# Side-chain changes in a minibinder against HPr

The starting design is a helical minibinder of 78 residues, modelled against an HPr family phosphocarrier protein from Pseudomonadota.

Target sequence: MDTLKYLRTTSIVNRRGLHARAAAKLASLASGFKVCITVSANGVSAPANSIMSLMLLAAGPGDVIQFEGKGAEAERVIPLLVALVESGFEEDHEGVNRHGCEYH

Starting binder: SREELKEEIKRIMRRVGEKHGLWEALAKAEDESDDEYLEALDEFMLEVKEEAKERFPDVPPAEMAEIFEEAWKEIVSS

Backbone model:
Amino acid sequence: MDTLKYLRTTSIVNRRGLHARAAAKLASLASGFKVCITVSANGVSAPANSIMSLMLLAAGPGDVIQFEGKGAEAERVIPLLVALVESGFEEDHEGVNRHGCEYH
Amino acid sequence: SREELKEEIKRIMRRVGEKHGLWEALAKAEDESDDEYLEALDEFMLEVKEEAKERFPDVPPAEMAEIFEEAWKEIVSS
């Protein structure tokens, strides 16, 4: 009530979803801010800074994932976490080489 | 019971972790970004989830996730 809650929803776009490497990237980004972010998917919630807990969300391609936090730091970090998710955790895009795709 | 389920999940985790070298990788890792650890963790989680689903198909996913989290914490903090 007295604390502004910041909440954003997005969807998993990479083929491997929230696997260990992706979870590590998300946890590393979240840990760079002094804020507690809750990540939710598939009826499960996890702190954004725990790789194991994030993997247990079992978020795969197309799954809805939600970020929630309170205060100004949450407003700063959650958009960055959303951008990381929407970039596919910076994976899956190596299918095109410098002179076009020899495959896919 | 829930406690009996957790003990069965811990048994699976210990065996599968040994199979994929997870415990050795965890002991050698300097931080949570270690490539060998993360690779072993992915193989570990995939196999544990598959075996748990096969052996305990009636457990709701949210409940199983809670059991996995508790089991993992008890193993790595002991």

The binder sits on a mostly helical face of the target. From its helix 3, Leu38, Leu41 and Met45 cover a surface formed by target Ala20, Arg21, Ala24, Met52, Met55 and Leu56, while Asp35 and Asp42 pair with target arginines. Helix 4 adds Phe68, Glu69 and Trp72 around target Met52, Ser53 and Leu56.

All structures and outcomes here are computed, and none has been checked by experiment. Each mutant is compared with the parent, meaning the best design so far, and changes always refer to the binder.

## p.Leu38Asp

Leu38 rests against target Ala20, Arg21 and Ala24. With aspartate here, the mutant is a far poorer predicted binder and has no reliable docked arrangement. A nearby arginine might seem to invite an acid, but the position probably needs a nonpolar group to cover the alanines.

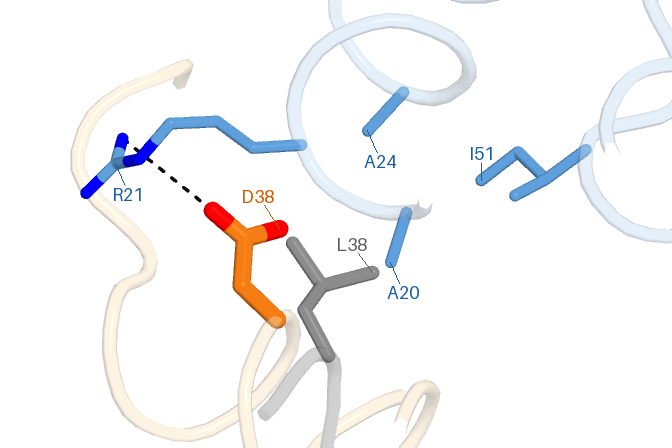
The p.Leu38Asp change beside target Ala20, Arg21 and Ala24, with the old side chain gray, the new one orange and target residues blue. Only one of the repeated predictions is pictured each time, with dashes for its possible hydrogen bonds; the discussion ignores those that don't recur across predictions.

## p.Asp42Ile

Asp42 forms a salt bridge with target Arg16, hydrogen-bonds to His19 and the Ala20 backbone, and lies against both of the latter residues. Isoleucine is predicted to be severely damaging. The model cannot place the binder with confidence, presumably because a hydrocarbon leaves those polar groups without a partner.

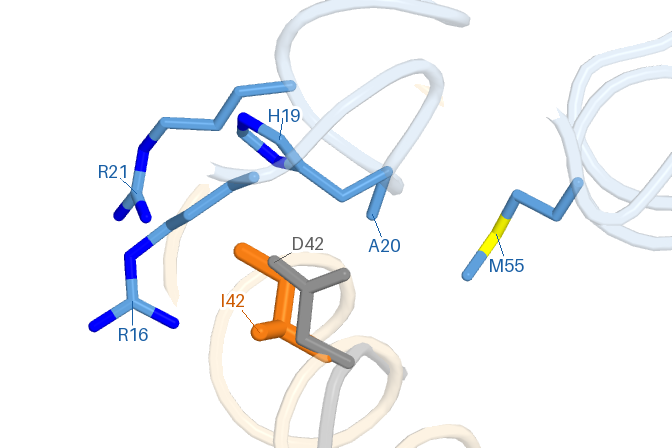
Binder p.Asp42Ile near target Arg16, His19 and Ala20.

## p.Asp42Val

Valine is closer in size to the aspartate that bonds to target Arg16, His19 and Ala20. This mutant is far inferior by the score, and its placement is uncertain. Excess bulk therefore seems a weaker explanation than the missing carboxylate.

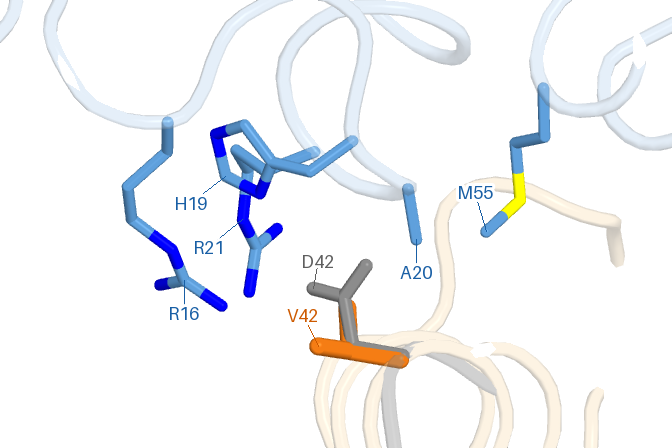
Binder p.Asp42Val laid onto the parent's pose, with target Arg16, His19 and Ala20.

## p.Glu32Gln, p.Asp35His and p.Asp42Phe

In the parent, the loop residue Glu32 leans on target Ile51, Asp35 pairs with target Arg21, and Asp42 holds its polar network. Replacing all three gives a much poorer predicted binder with no dependable pose. Losing Asp42 could be enough, so little can be concluded about the other two changes.

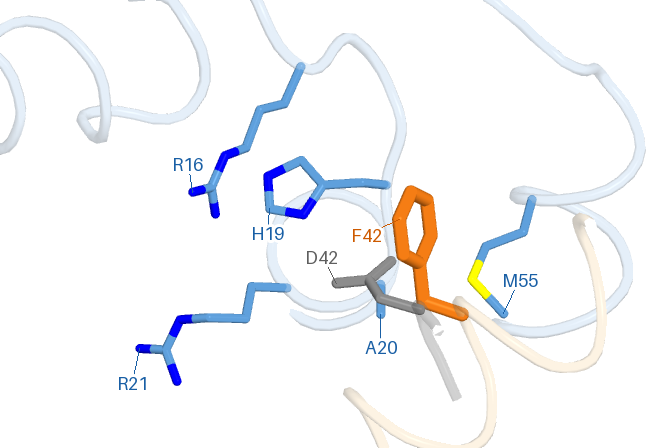
Binder p.Asp42Phe among target Arg16, His19, Ala20 and Arg21.

## p.Asp35Tyr, p.Leu41Ile and p.Phe68Trp

Asp35 makes a salt bridge to target Arg21, Leu41 contacts target Ala20 and Met55, and Phe68 meets target Leu56. The combination is predicted to be very damaging. Tyr35 has no lasting contact, Ile41 shifts to target Met52, and Trp68 reaches both Met52 and Leu56. The lost salt bridge and the altered helix 3 packing are both suspects.

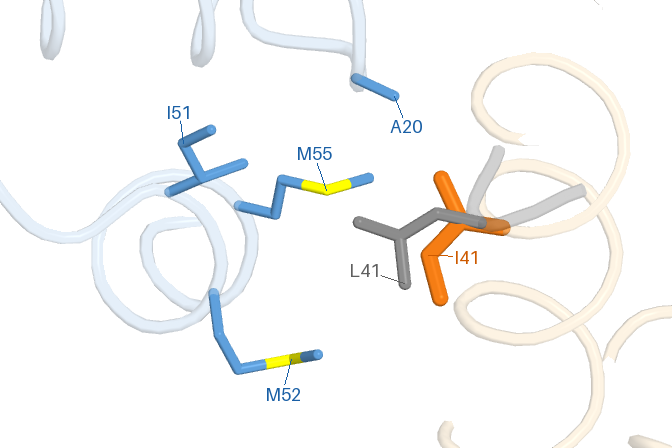
Binder p.Leu41Ile with target Ala20, Ile51, Met52 and Met55.

## p.Phe44Leu

Phe44 only grazes target Met52. With leucine, the design is inferior by the score. Leu44 makes no consistent contact, but so small a loss hardly explains the result. The ring may help support the binder's own fold.

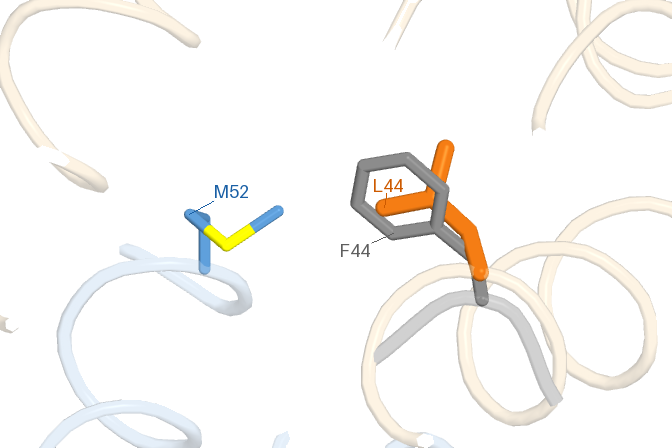
Binder p.Phe44Leu next to target Met52.

## p.Leu41Ile

This time Leu41, which spans target Ala20 and Met55, is changed alone. The mutant is a far poorer predicted binder. Ile41 again trades those partners for target Met52, suggesting that a side chain branched close to the backbone cannot fill the same space. This change could account for the earlier triple mutant's result by itself.

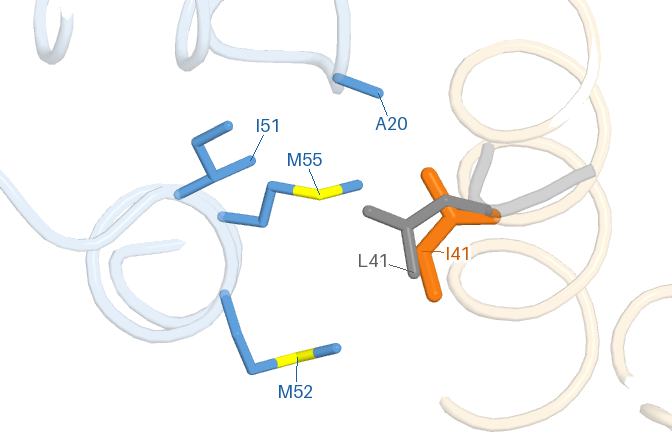
The lone p.Leu41Ile change facing target Ala20, Met52 and Met55.

## p.Asp35Gly, p.Leu41Phe and p.Glu69Asp

These changes affect Asp35's salt bridge with target Arg21, Leu41's packing on target Ala20 and Met55, and Glu69's hydrogen bond to target Ser53. By the score the mutant is far inferior, and no trustworthy complex emerges. Glycine may loosen the helix and phenylalanine may crowd the interface, but their effects cannot be separated from that of the shorter acid.

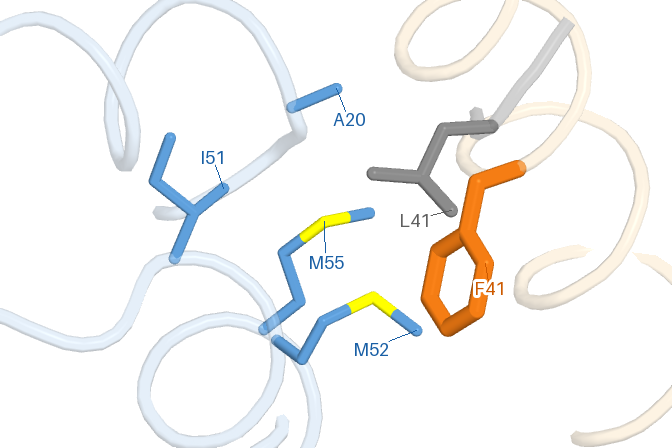
Binder p.Leu41Phe beside target Ala20, Met52 and Met55.

## p.Glu32Gly

Glu32 lies against target Ile51. Removing its side chain is predicted to be damaging. Gly32 keeps no stable contact, so the cost probably comes from uncovering Ile51, a more flexible loop, or both.

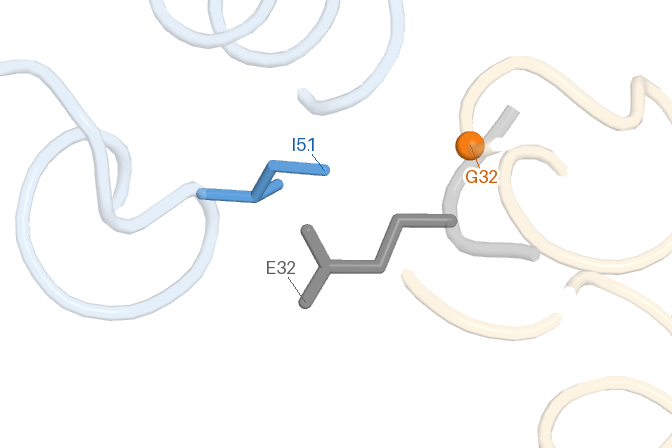
Binder p.Glu32Gly near target Ile51.

## p.Leu41Ala, p.Asp42Phe and p.Phe44Ile

Leu41 covers target Ala20 and Met55, Asp42 bonds to target Arg16, His19 and Ala20, and Phe44 brushes target Met52. Changing them together yields a much poorer predicted binder that the model cannot dock convincingly. Each position has already proved sensitive alone, so several losses may be adding up.

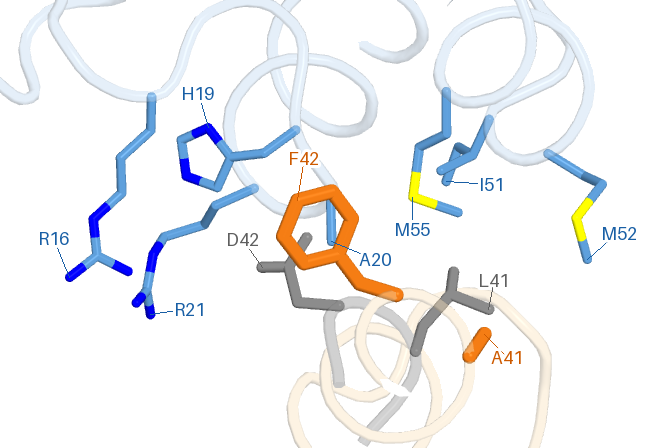
Binder p.Asp42Phe and p.Leu41Ala with target Arg16, His19, Ala20 and Met55.

## p.Glu32Phe, p.Leu38Ala and p.Phe68Val

Glu32 touches target Ile51, Leu38 covers target Ala20, Arg21 and Ala24, and Phe68 sits on target Leu56. The predicted effect is heavily damaging. Phe32 and Val68 have no persistent partners, and Ala38 just skims target Ala20 and Arg21. Thinner packing across the interface is the likely cause.

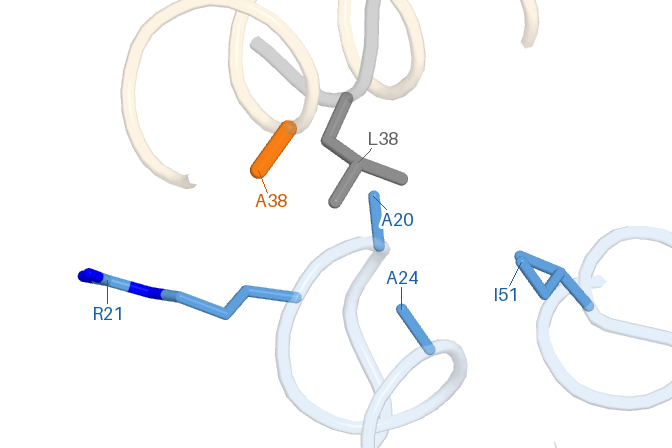
Binder p.Leu38Ala opposite target Ala20, Arg21 and Ala24.

## p.Asp42Leu

Leucine roughly matches the shape of Asp42, the partner of target Arg16, His19 and Ala20. The mutant is far inferior by the score, with its binding mode unresolved. Isoleucine, valine and leucine all behave alike here, which points to a need for charge and hydrogen-bond acceptors.

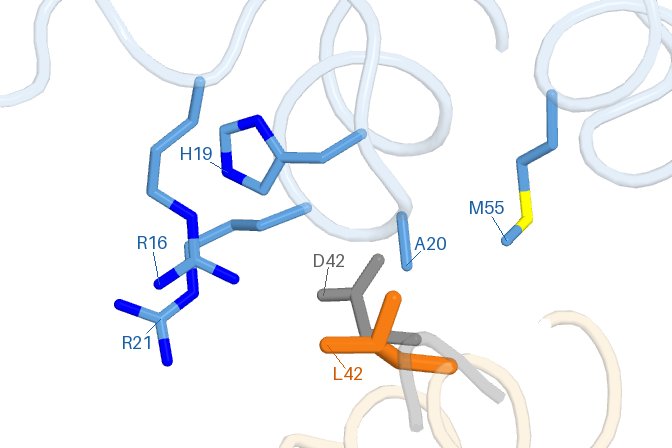
Binder p.Asp42Leu facing target Arg16, His19 and Ala20.

## p.Glu39Asp, p.Lys49Met and p.Ile67Val

Glu39 and Ile67 have no regular contact with the target, and Lys49 only brushes target Met55 and Ala58. This mutant is a better predicted binder and becomes the parent, with all three changes kept. Asp39 forms a salt bridge with target Arg21, Met49 lightly touches target Met55, Leu56 and Ala58, and Val67 stays out of contact. Both the new charge pair and the swap to a nonpolar side chain at 49 could help, but neither is isolated.

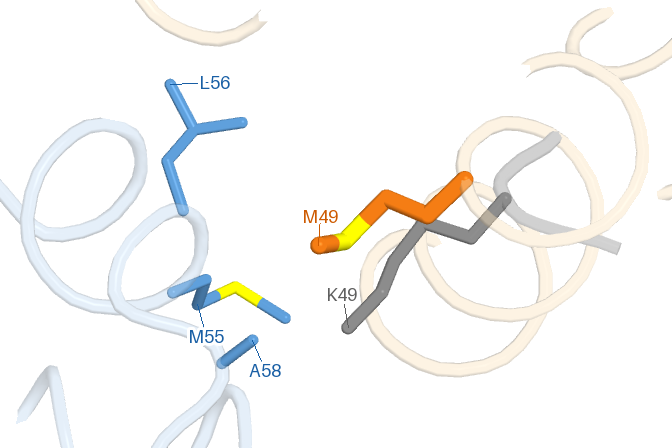
Binder p.Lys49Met alongside target Met55, Leu56 and Ala58.

## p.Trp72Tyr

Trp72 presses against target Met52. Tyrosine is predicted to be advantageous and is carried forward. It has the same partner, so the contacts do not explain the gain. The smaller ring may simply fit the methionine more comfortably.

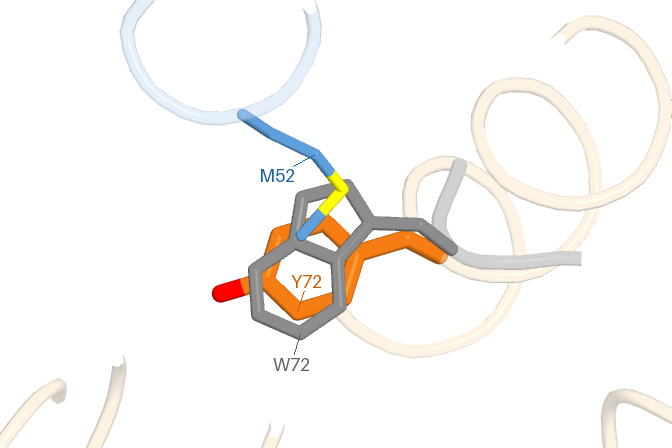
Binder p.Trp72Tyr against target Met52.

## p.Leu38Ile

Leu38, on target Ala20, Arg21 and Ala24, is exchanged for its isomer. The result is a far poorer predicted binder. Ile38 keeps target Ala20 and Arg21 but misses Ala24, and binder Leu41 loses its contact with Ala20. As at position 41, leucine's shape seems to matter as well as its nonpolar character.

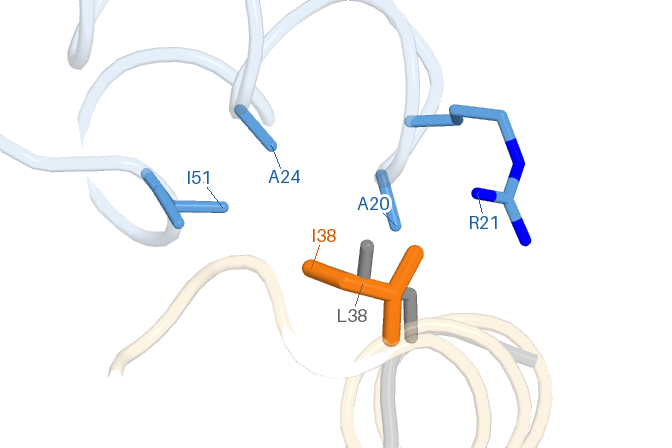
Binder p.Leu38Ile with target Ala20, Arg21 and Ala24.

## p.Asp39Val, p.Met49Phe and p.Pro61Val

In the current parent, Asp39 pairs with target Arg21, Met49 has settled against target Leu56, and Pro61 grazes target Asn42 and Val44. The triple mutant is far inferior by the score. Val39 and Phe49 hold no steady contacts, while Val61 only brushes target Val44. This fits a useful role for Asp39 and Met49, although losing the proline may also matter.

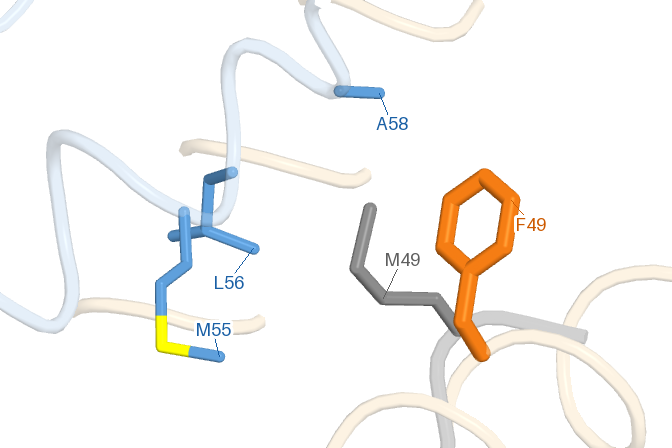
Binder p.Met49Phe near target Met55, Leu56 and Ala58.

## p.Glu69Leu

Glu69 hydrogen-bonds to target Ser53. The leucine mutant is superior by the score and takes over as parent. Leu69 nestles against target Met52 and Leu56, and binder Phe68 now reaches Met52 too. Covering these nonpolar side chains appears to be worth more than the hydrogen bond to the serine between them.

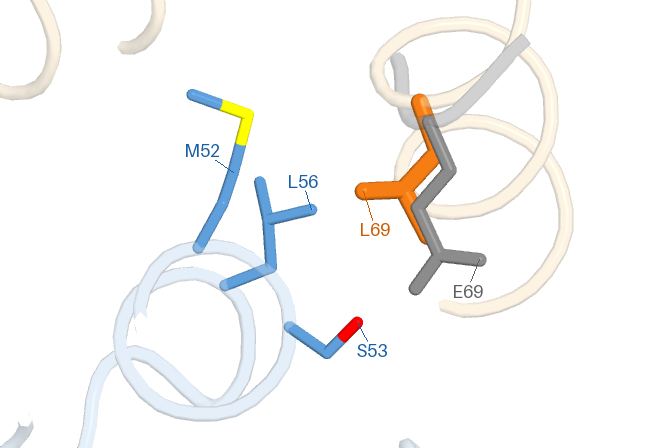
Binder p.Glu69Leu with target Met52, Ser53 and Leu56.

## p.Met49Arg

Met49 lies against target Leu56. Arginine here gives a poorer predicted binder. Arg49 hydrogen-bonds to the backbone of target Met55, but binder Ala65 and Leu69 lose target Leu56, and Phe68 loses target Met52. The new bond apparently comes at the expense of helix 4 packing.

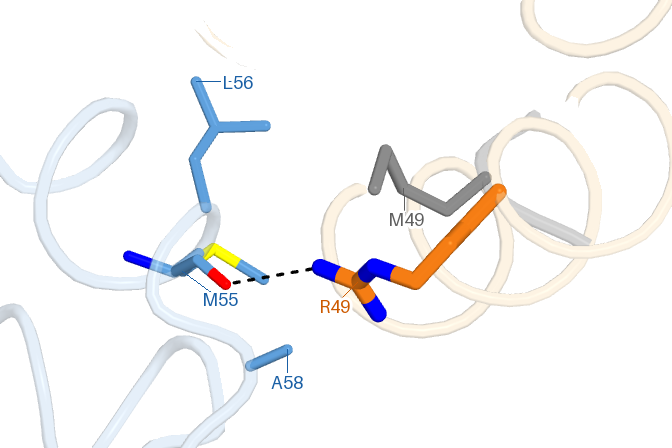
Binder p.Met49Arg beside target Met55, Leu56 and Ala58.

## p.Ala65Leu

Ala65 sits on target Leu56. Enlarging it to leucine is predicted to be damaging. Leu65 keeps that contact and adds target Val44, but binder Phe68 comes away from target Met52. The extra bulk may prop helix 4 slightly out of position.

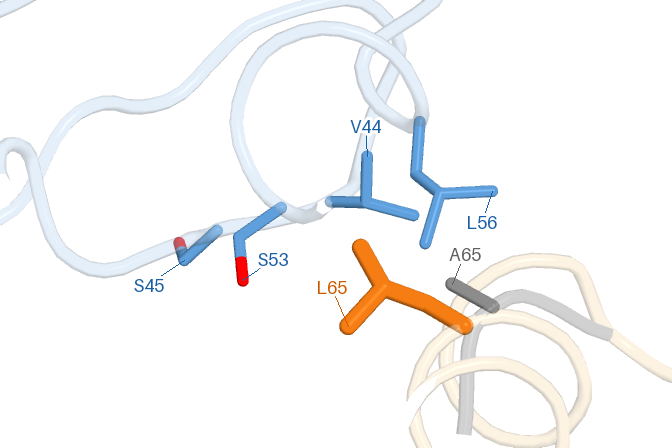
Binder p.Ala65Leu among target Val44, Ser45, Ser53 and Leu56.

## The resulting design

The best design overall carries p.Glu39Asp, p.Lys49Met, p.Ile67Val, p.Glu69Leu and p.Trp72Tyr. It is a far better predicted binder than the start, and its interface is modelled with confidence.

Final binder: SREELKEEIKRIMRRVGEKHGLWEALAKAEDESDDEYLDALDEFMLEVMEEAKERFPDVPPAEMAEVFLEAYKEIVSS

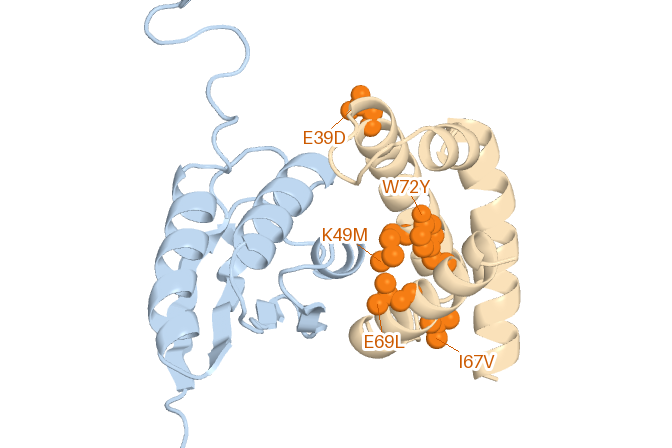
The final complex, with the target pale blue, the binder pale orange and side chains that differ from the start as orange spheres.

## What this target wants from a binder

The predictions favor acidic residues facing the target's arginines. Binder Asp42 has the strongest support, as it engages target Arg16, His19 and the Ala20 backbone, and every nonpolar replacement tried leaves the pose uncertain. Asp35 and Asp39 both pair with target Arg21, though neither was changed alone.

Beside these, the predictions favor leucine at binder positions 38 and 41, covering target Ala20, Ala24 and Met55. Even isoleucine is a poor substitute. At the edges, Glu32 and Phe44 are worth keeping.

Around target Met52 and Leu56, the favored surface is nonpolar and closely fitted: binder Met45 (never varied), Met49, a small Ala65, Phe68, Leu69 and Tyr72. The models argue against putting charge at 38 or 49, adding bulk at 65, or gaining one new contact at the cost of the packing around it.